Engineer: What surface of the target does this antibody Fv cover?

Analyst: The target is a cold-shock protein from Hyphomicrobiales. The binder covers a face of strands and adjoining loops, where basic side chains surround a hydrophobic patch. All structures and binding effects here are computed predictions, not measurements.

Engineer: The target sequence is MCKGTVKHYDGRKGVGIVIPDNGGKDLIIDIKALDRAGLGSPAIGQTLEFDVETDRHGREFAVSLRLT

The starting binder, numbered sequentially along each chain, is VH: EVQLVESGPALVKPTQTLTLTCSFSGFSLSTSGLDVSWIRQPPGKALEWLALIDLDDGSTYITYSSSLKTRLTISKDTSKSQVVLTMTNMDPVDTATYYCARDDDEMSLFGKVFDLWGRGTLVTVSS VL: QPVLTQPPSASGTPGQRVTISCSGSSSLNDDTEVSWYQQVPGTAPKLLIYGNDERPSGVPDRFSGSKSATSASLAISGLQSEDEADYYCAALEDLDSDDVVFGGGTKLTVL

Call the best design so far the template. In the first round, is light-chain Asp31 to Ser predicted to give a better binder?

Analyst: No, predicted worse. Asp31 forms a salt bridge with target Lys7 and lies against Ile17 and the like-charged Asp26. Serine gives no reliable pose, so lost reach or charge is only a possible explanation.

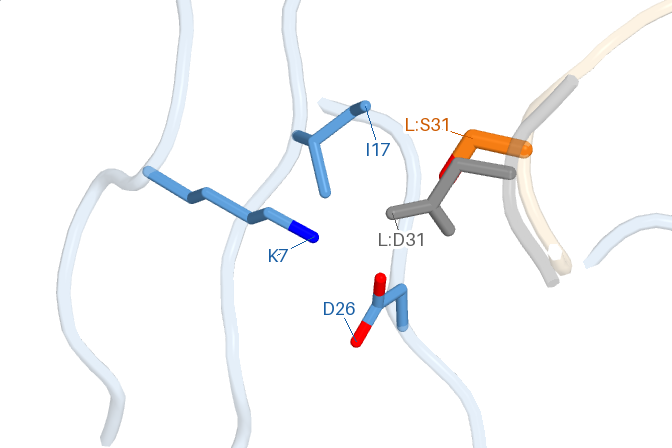
Light-chain Asp31 to Ser near target Lys7, Ile17 and Asp26, with the old side chain gray, the new one orange and target residues blue. The close-ups each come from a single predicted structure, whose polar contacts are dashed; the text counts only contacts that most of the models share.

Engineer: Does heavy-chain Asp105 to Arg improve binding?

Analyst: Yes, predicted binding goes up, and this becomes the template. Aspartate pairs with target Lys13, whereas arginine lies against both Arg12 and Lys13. Heavy-chain Ser108 gains a hydrogen bond to Lys13, and light-chain Leu95 meets target His8, though light-chain Glu54 leaves target His57. The added packing may outweigh the like charges.

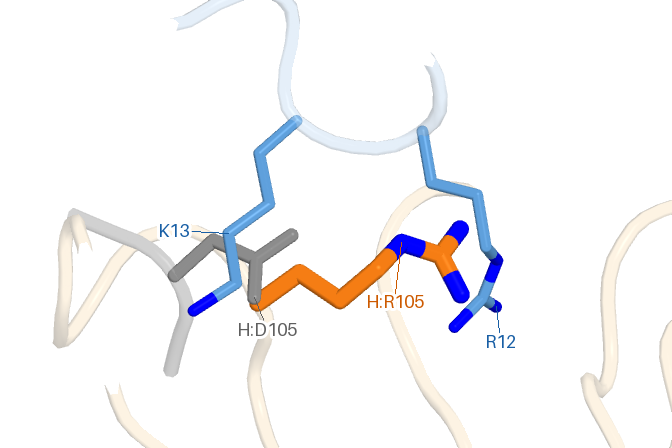
Heavy-chain Asp105 to Arg beside target Arg12 and Lys13.

Engineer: True or false: light-chain Asp31 to Gly would favor binding.

Analyst: False; it is predicted to disfavor binding strongly. Glycine keeps none of aspartate's contacts with target Lys7, Ile17 and Asp26, and hydrogen bonds elsewhere to Lys13 and His8 disappear. This loop probably needs a side chain that reaches the surface.

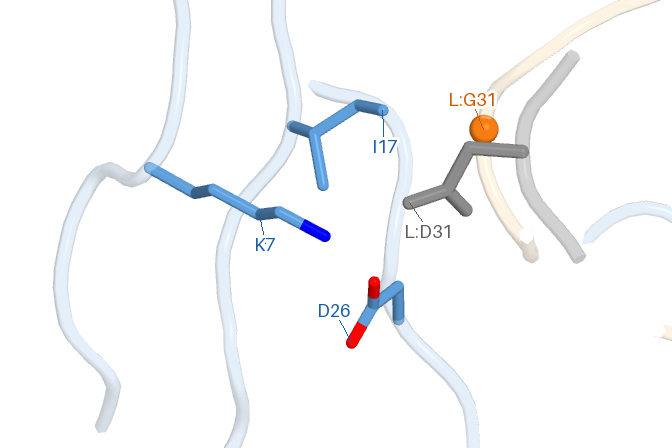
Light-chain Asp31 to Gly near target Lys7, Ile17 and Asp26.

Engineer: What does light-chain Glu33 to Ser do to the complex?

Analyst: It weakens it in the prediction. Glutamate forms a salt bridge with target Arg59, while the short, neutral serine makes no lasting contact. A new backbone hydrogen bond from light-chain Leu95 to target His8 apparently cannot compensate.

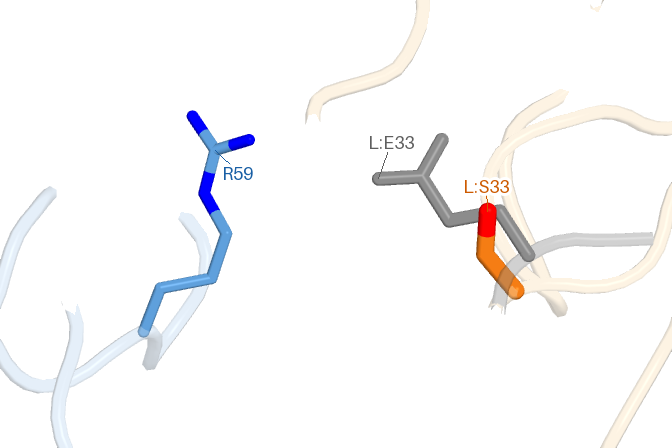
Light-chain Glu33 to Ser near target Arg59.

Engineer: Tighter or looser after heavy-chain Tyr61 to Asp?

Analyst: Much looser, as modelled. The tyrosine ring rests against target Arg12, and with aspartate the binder has no dependable placement. An opposite charge seems a poor substitute for that broad surface.

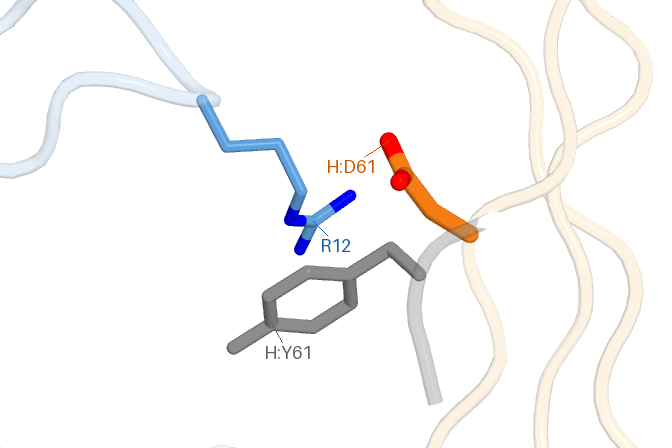
Heavy-chain Tyr61 to Asp near target Arg12.

Engineer: Would you expect heavy-chain Asp35 to Glu to loosen the hold?

Analyst: Yes, it is expected to loosen. Both acids pair with target Arg12, but heavy-chain Arg105 loses its contact with Arg12 and heavy-chain Ser108 its hydrogen bonds to Lys13. Light-chain Asp98 picks up salt bridges to both target residues, yet the extra length seems to upset the fit.

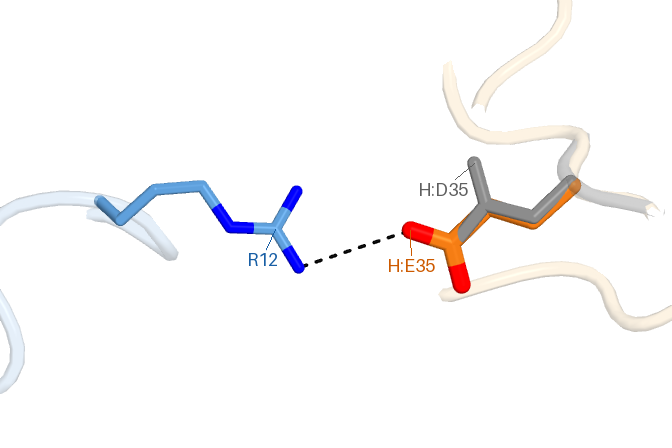
Heavy-chain Asp35 to Glu at target Arg12, with the old binder laid onto the new pose.

Engineer: Is heavy-chain Asp35 to Ser predicted to be better?

Analyst: No, predicted far worse. Serine cannot form the salt bridge to target Arg12, and no trustworthy pose emerges. Taken with glutamate, this suggests that both charge and length matter here.

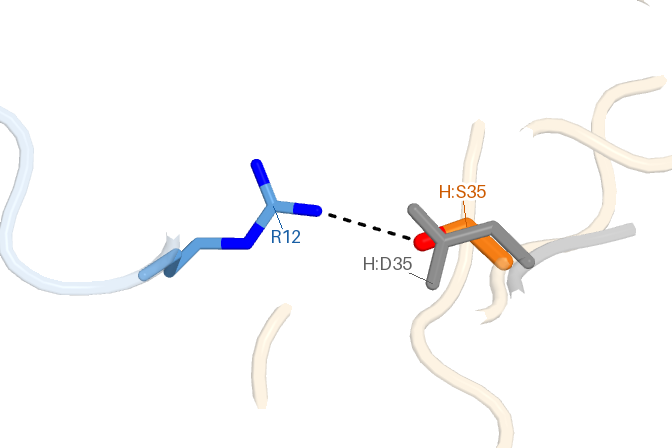
Heavy-chain Asp35 to Ser near target Arg12.

Engineer: Does heavy-chain Phe110 to Val help binding?

Analyst: No, computed binding stays about the same, so the template stands. Phenylalanine covers target His8, Gly16 and Ile17, while valine only grazes Ile17. New polar contacts, including light-chain Asp53 with target His57 and light-chain Glu54 with target Arg56, may offset the loss.

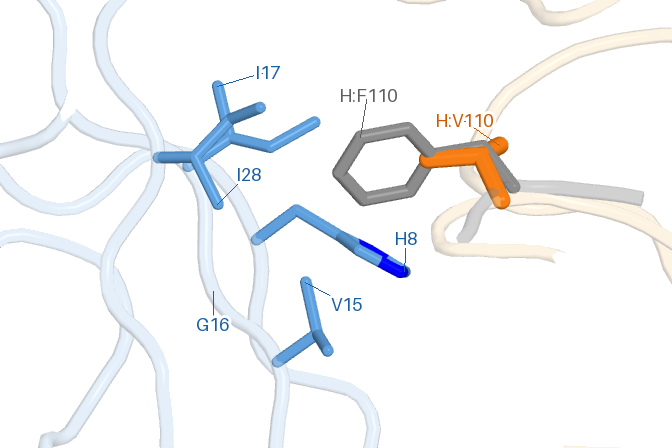
Heavy-chain Phe110 to Val among target His8, Val15, Gly16, Ile17 and Ile28.

Engineer: True or false: heavy-chain Leu109 to Glu would favor binding.

Analyst: False; the prediction is that it disfavors binding. Leucine sits against target Val15 and Arg59. Glutamate still meets Val15 and forms a salt bridge with Arg59, but heavy-chain Ser108 loses a hydrogen bond to target Lys13. Shielding a charge from water beside valine may cost more than the pairing returns.

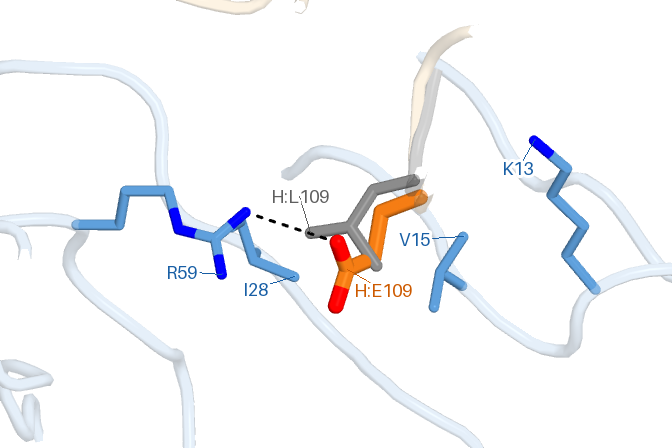
Heavy-chain Leu109 to Glu among target Lys13, Val15, Ile28 and Arg59.

Engineer: What does heavy-chain Tyr61 to Arg do to the strength of the complex?

Analyst: It is predicted to weaken it greatly. A positive charge replaces the ring against target Arg12, and the pose becomes uncertain. Repulsion may contribute, but aspartate also fares badly, so the missing ring is the likelier shared cause.

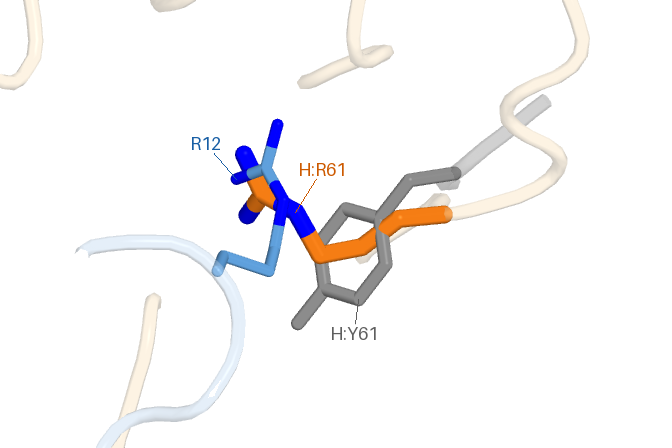
Heavy-chain Tyr61 to Arg near target Arg12, with the variant laid onto the earlier design's pose.

Engineer: Tighter or looser with heavy-chain Phe110 to Ile?

Analyst: Neither, really, in the prediction, and phenylalanine stays. Isoleucine keeps the contact with target Ile17 but gives up His8 and Gly16, while light-chain Asp53 and Glu54 gain hydrogen bonds to target His57. As with valine, a smaller hydrophobic group appears sufficient.

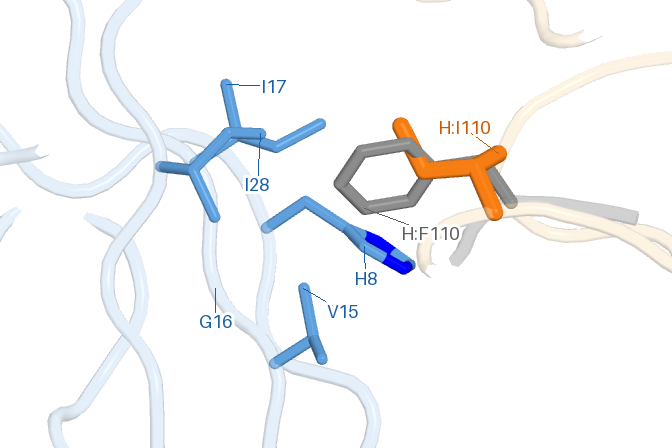
Heavy-chain Phe110 to Ile among target His8, Val15, Gly16, Ile17 and Ile28.

Engineer: Would light-chain Glu33 to Gln loosen the hold?

Analyst: Yes, the modelled hold loosens. Glutamine has glutamate's length but only brushes target Arg59, without the salt bridge. Since serine also loses ground, the negative charge looks important.

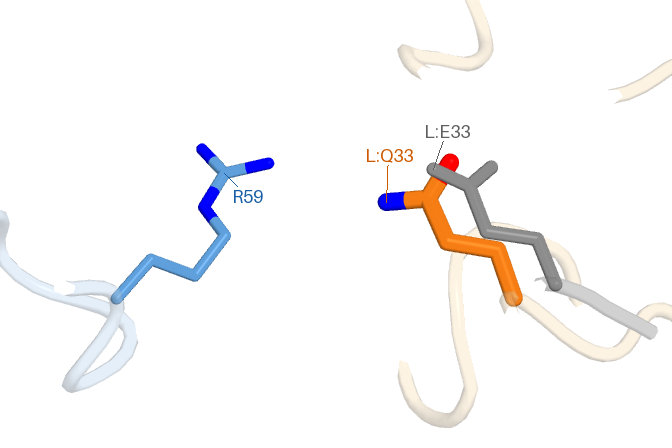
Light-chain Glu33 to Gln near target Arg59.

Engineer: Is the heavy-chain Tyr61 to Phe variant the better binder?

Analyst: No, predicted comparable, so the template keeps tyrosine. Either ring lies against target Arg12. The hydroxyl seems dispensable, with the aromatic face doing the work.

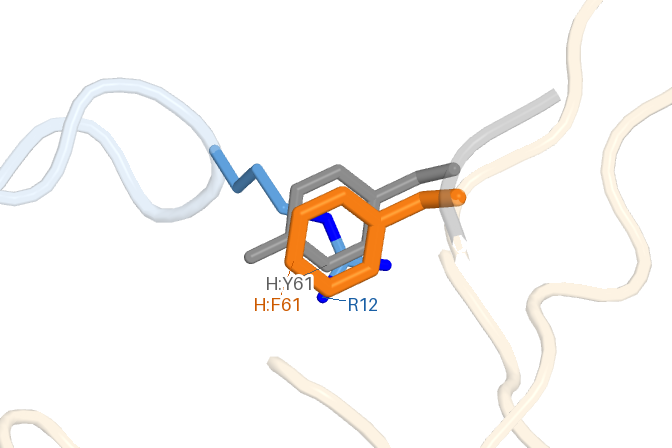
Heavy-chain Tyr61 to Phe beside target Arg12.

Engineer: Does heavy-chain Phe110 to Gln make it bind better?

Analyst: No, it is predicted to bind far worse. Glutamine retains target Ile17 and loses His8 and Gly16, and light-chain Asp31 also leaves Ile17. Isoleucine keeps that same contact without penalty, which points to the polar amide being unsuited to this hydrophobic patch.

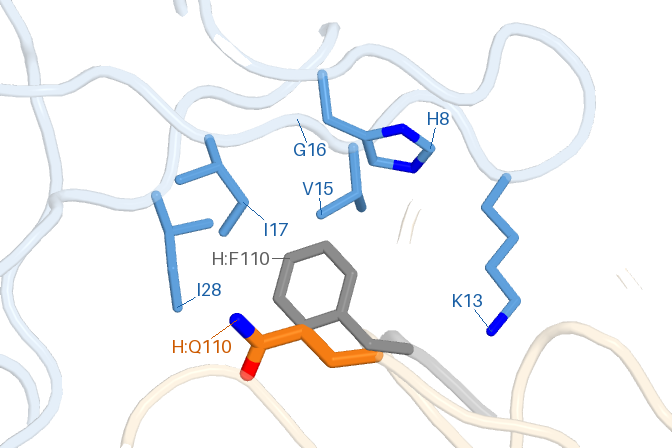
Heavy-chain Phe110 to Gln among target His8, Lys13, Val15, Gly16, Ile17 and Ile28.

Engineer: True or false: heavy-chain Phe110 to Trp would favor binding.

Analyst: False; it is expected to disfavor binding severely. Phenylalanine fits against target His8, Gly16 and Ile17, but tryptophan yields no credible pose. With smaller hydrophobic residues tolerated, excess bulk is a plausible cause.

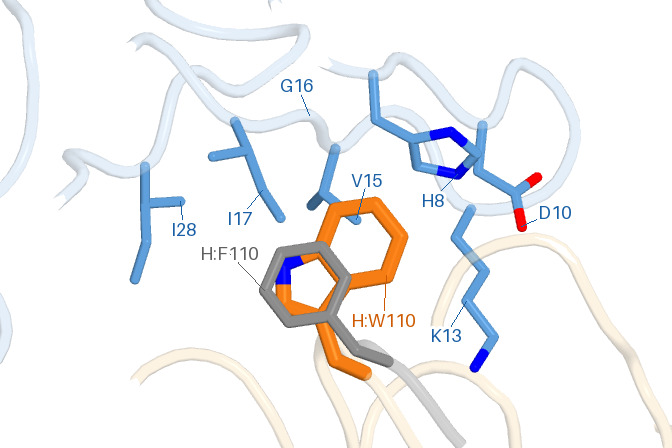
Heavy-chain Phe110 to Trp among target His8, Asp10, Lys13, Val15, Gly16, Ile17 and Ile28.

Engineer: What does light-chain Asp31 to Asn do to the complex?

Analyst: It strengthens the predicted complex and becomes the template. The salt bridge to target Lys7 goes, but so does the like charge beside Asp26. Asparagine hydrogen-bonds to that residue's backbone and contacts Ile28. Light-chain Asp30 now pairs with target Lys25, and heavy-chain Phe110 trades target His8 for Ile28. Given serine and glycine, removing the charge seems useful only if size and polar reach remain.

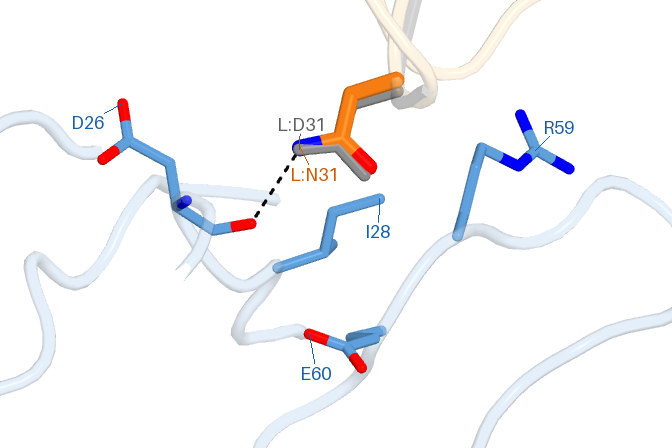
Light-chain Asp31 to Asn near target Asp26, Ile28, Arg59 and Glu60, with the old binder laid onto the new pose.

Engineer: Tighter or looser after heavy-chain Lys112 to Gly?

Analyst: Tighter, by prediction, and the replacement joins the template. Neither residue has a lasting target contact, so the effect looks indirect. Target Lys13 exchanges hydrogen bonds with heavy-chain Ser108 and Gly111 for one with the heavy-chain Phe110 backbone and a salt bridge with light-chain Asp98. Greater loop flexibility or less positive charge could be responsible.

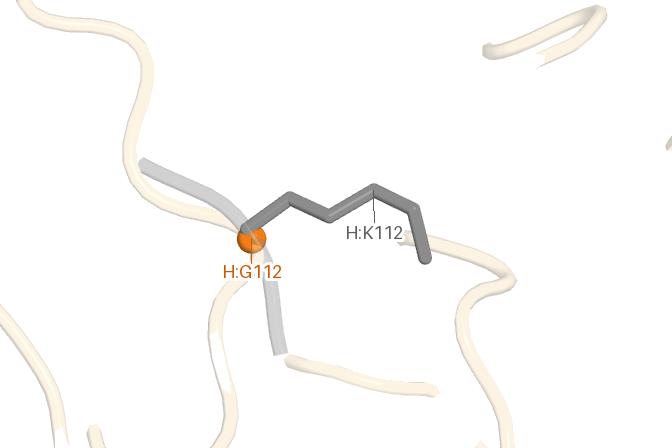
Heavy-chain Lys112 to Gly, with no target residue close enough to be drawn.

Engineer: Would you expect light-chain Leu28 to Asn to loosen the hold?

Analyst: Yes, the computed hold loosens. Leucine has no persistent target contact, and asparagine just skims target Asp26, while heavy-chain Leu109 gains contact with target Arg59. These contacts do not explain the loss; leucine may support its own loop.

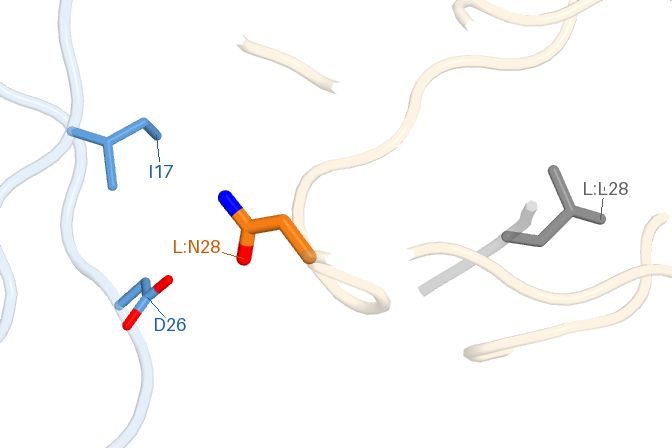
Light-chain Leu28 to Asn near target Ile17 and Asp26, with the old binder laid onto the new pose.

Engineer: Which design is best overall?

Analyst: The one combining heavy-chain Asp105 to Arg, light-chain Asp31 to Asn and heavy-chain Lys112 to Gly. It is predicted to bind far better than the start, with moderate confidence in the interface.

Its sequence is VH: EVQLVESGPALVKPTQTLTLTCSFSGFSLSTSGLDVSWIRQPPGKALEWLALIDLDDGSTYITYSSSLKTRLTISKDTSKSQVVLTMTNMDPVDTATYYCARDDREMSLFGGVFDLWGRGTLVTVSS VL: QPVLTQPPSASGTPGQRVTISCSGSSSLNDNTEVSWYQQVPGTAPKLLIYGNDERPSGVPDRFSGSKSATSASLAISGLQSEDEADYYCAALEDLDSDDVVFGGGTKLTVL

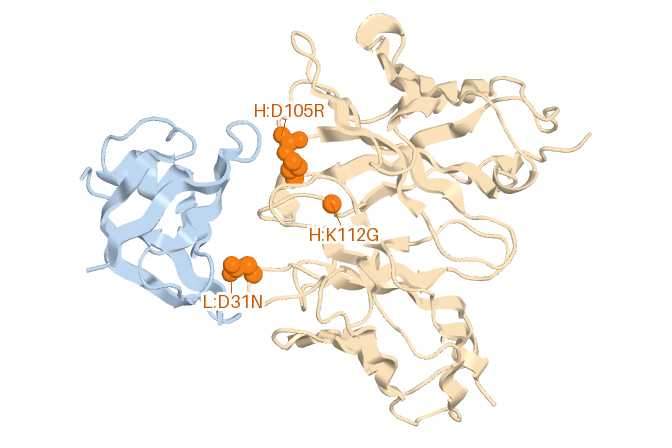
The whole final complex, with the target pale blue, the binder pale orange and side chains that differ from the start as orange spheres.

Engineer: What does this target want from a binder?

Analyst: The predictions favor a hydrophobic center with well-placed acids around it. Target Arg12 is best served by a short acid at heavy-chain 35, an aromatic ring at heavy-chain 61 and arginine at heavy-chain 105. The patch of target Val15, Ile17 and Ile28 suits phenylalanine at heavy-chain 110, with valine and isoleucine comparable in the earlier template. Leucine is preferred to glutamate at heavy-chain 109, and glycine to lysine at 112.

On the light chain, they favor glutamate at 33 for target Arg59, asparagine at 31 for the target Asp26 backbone, and leucine at 28. Light-chain Asp30, Asp53, Glu54 and Asp98 also pair with basic target residues, though no round tests them directly.

They argue against glutamine or tryptophan at heavy-chain 110, a charge at heavy-chain 61, lengthening or neutralizing heavy-chain Asp35, neutralizing light-chain Glu33 and shrinking light-chain 31. Although this face is basic, a salt bridge improves predicted binding only where it appears to fit with the surrounding packing.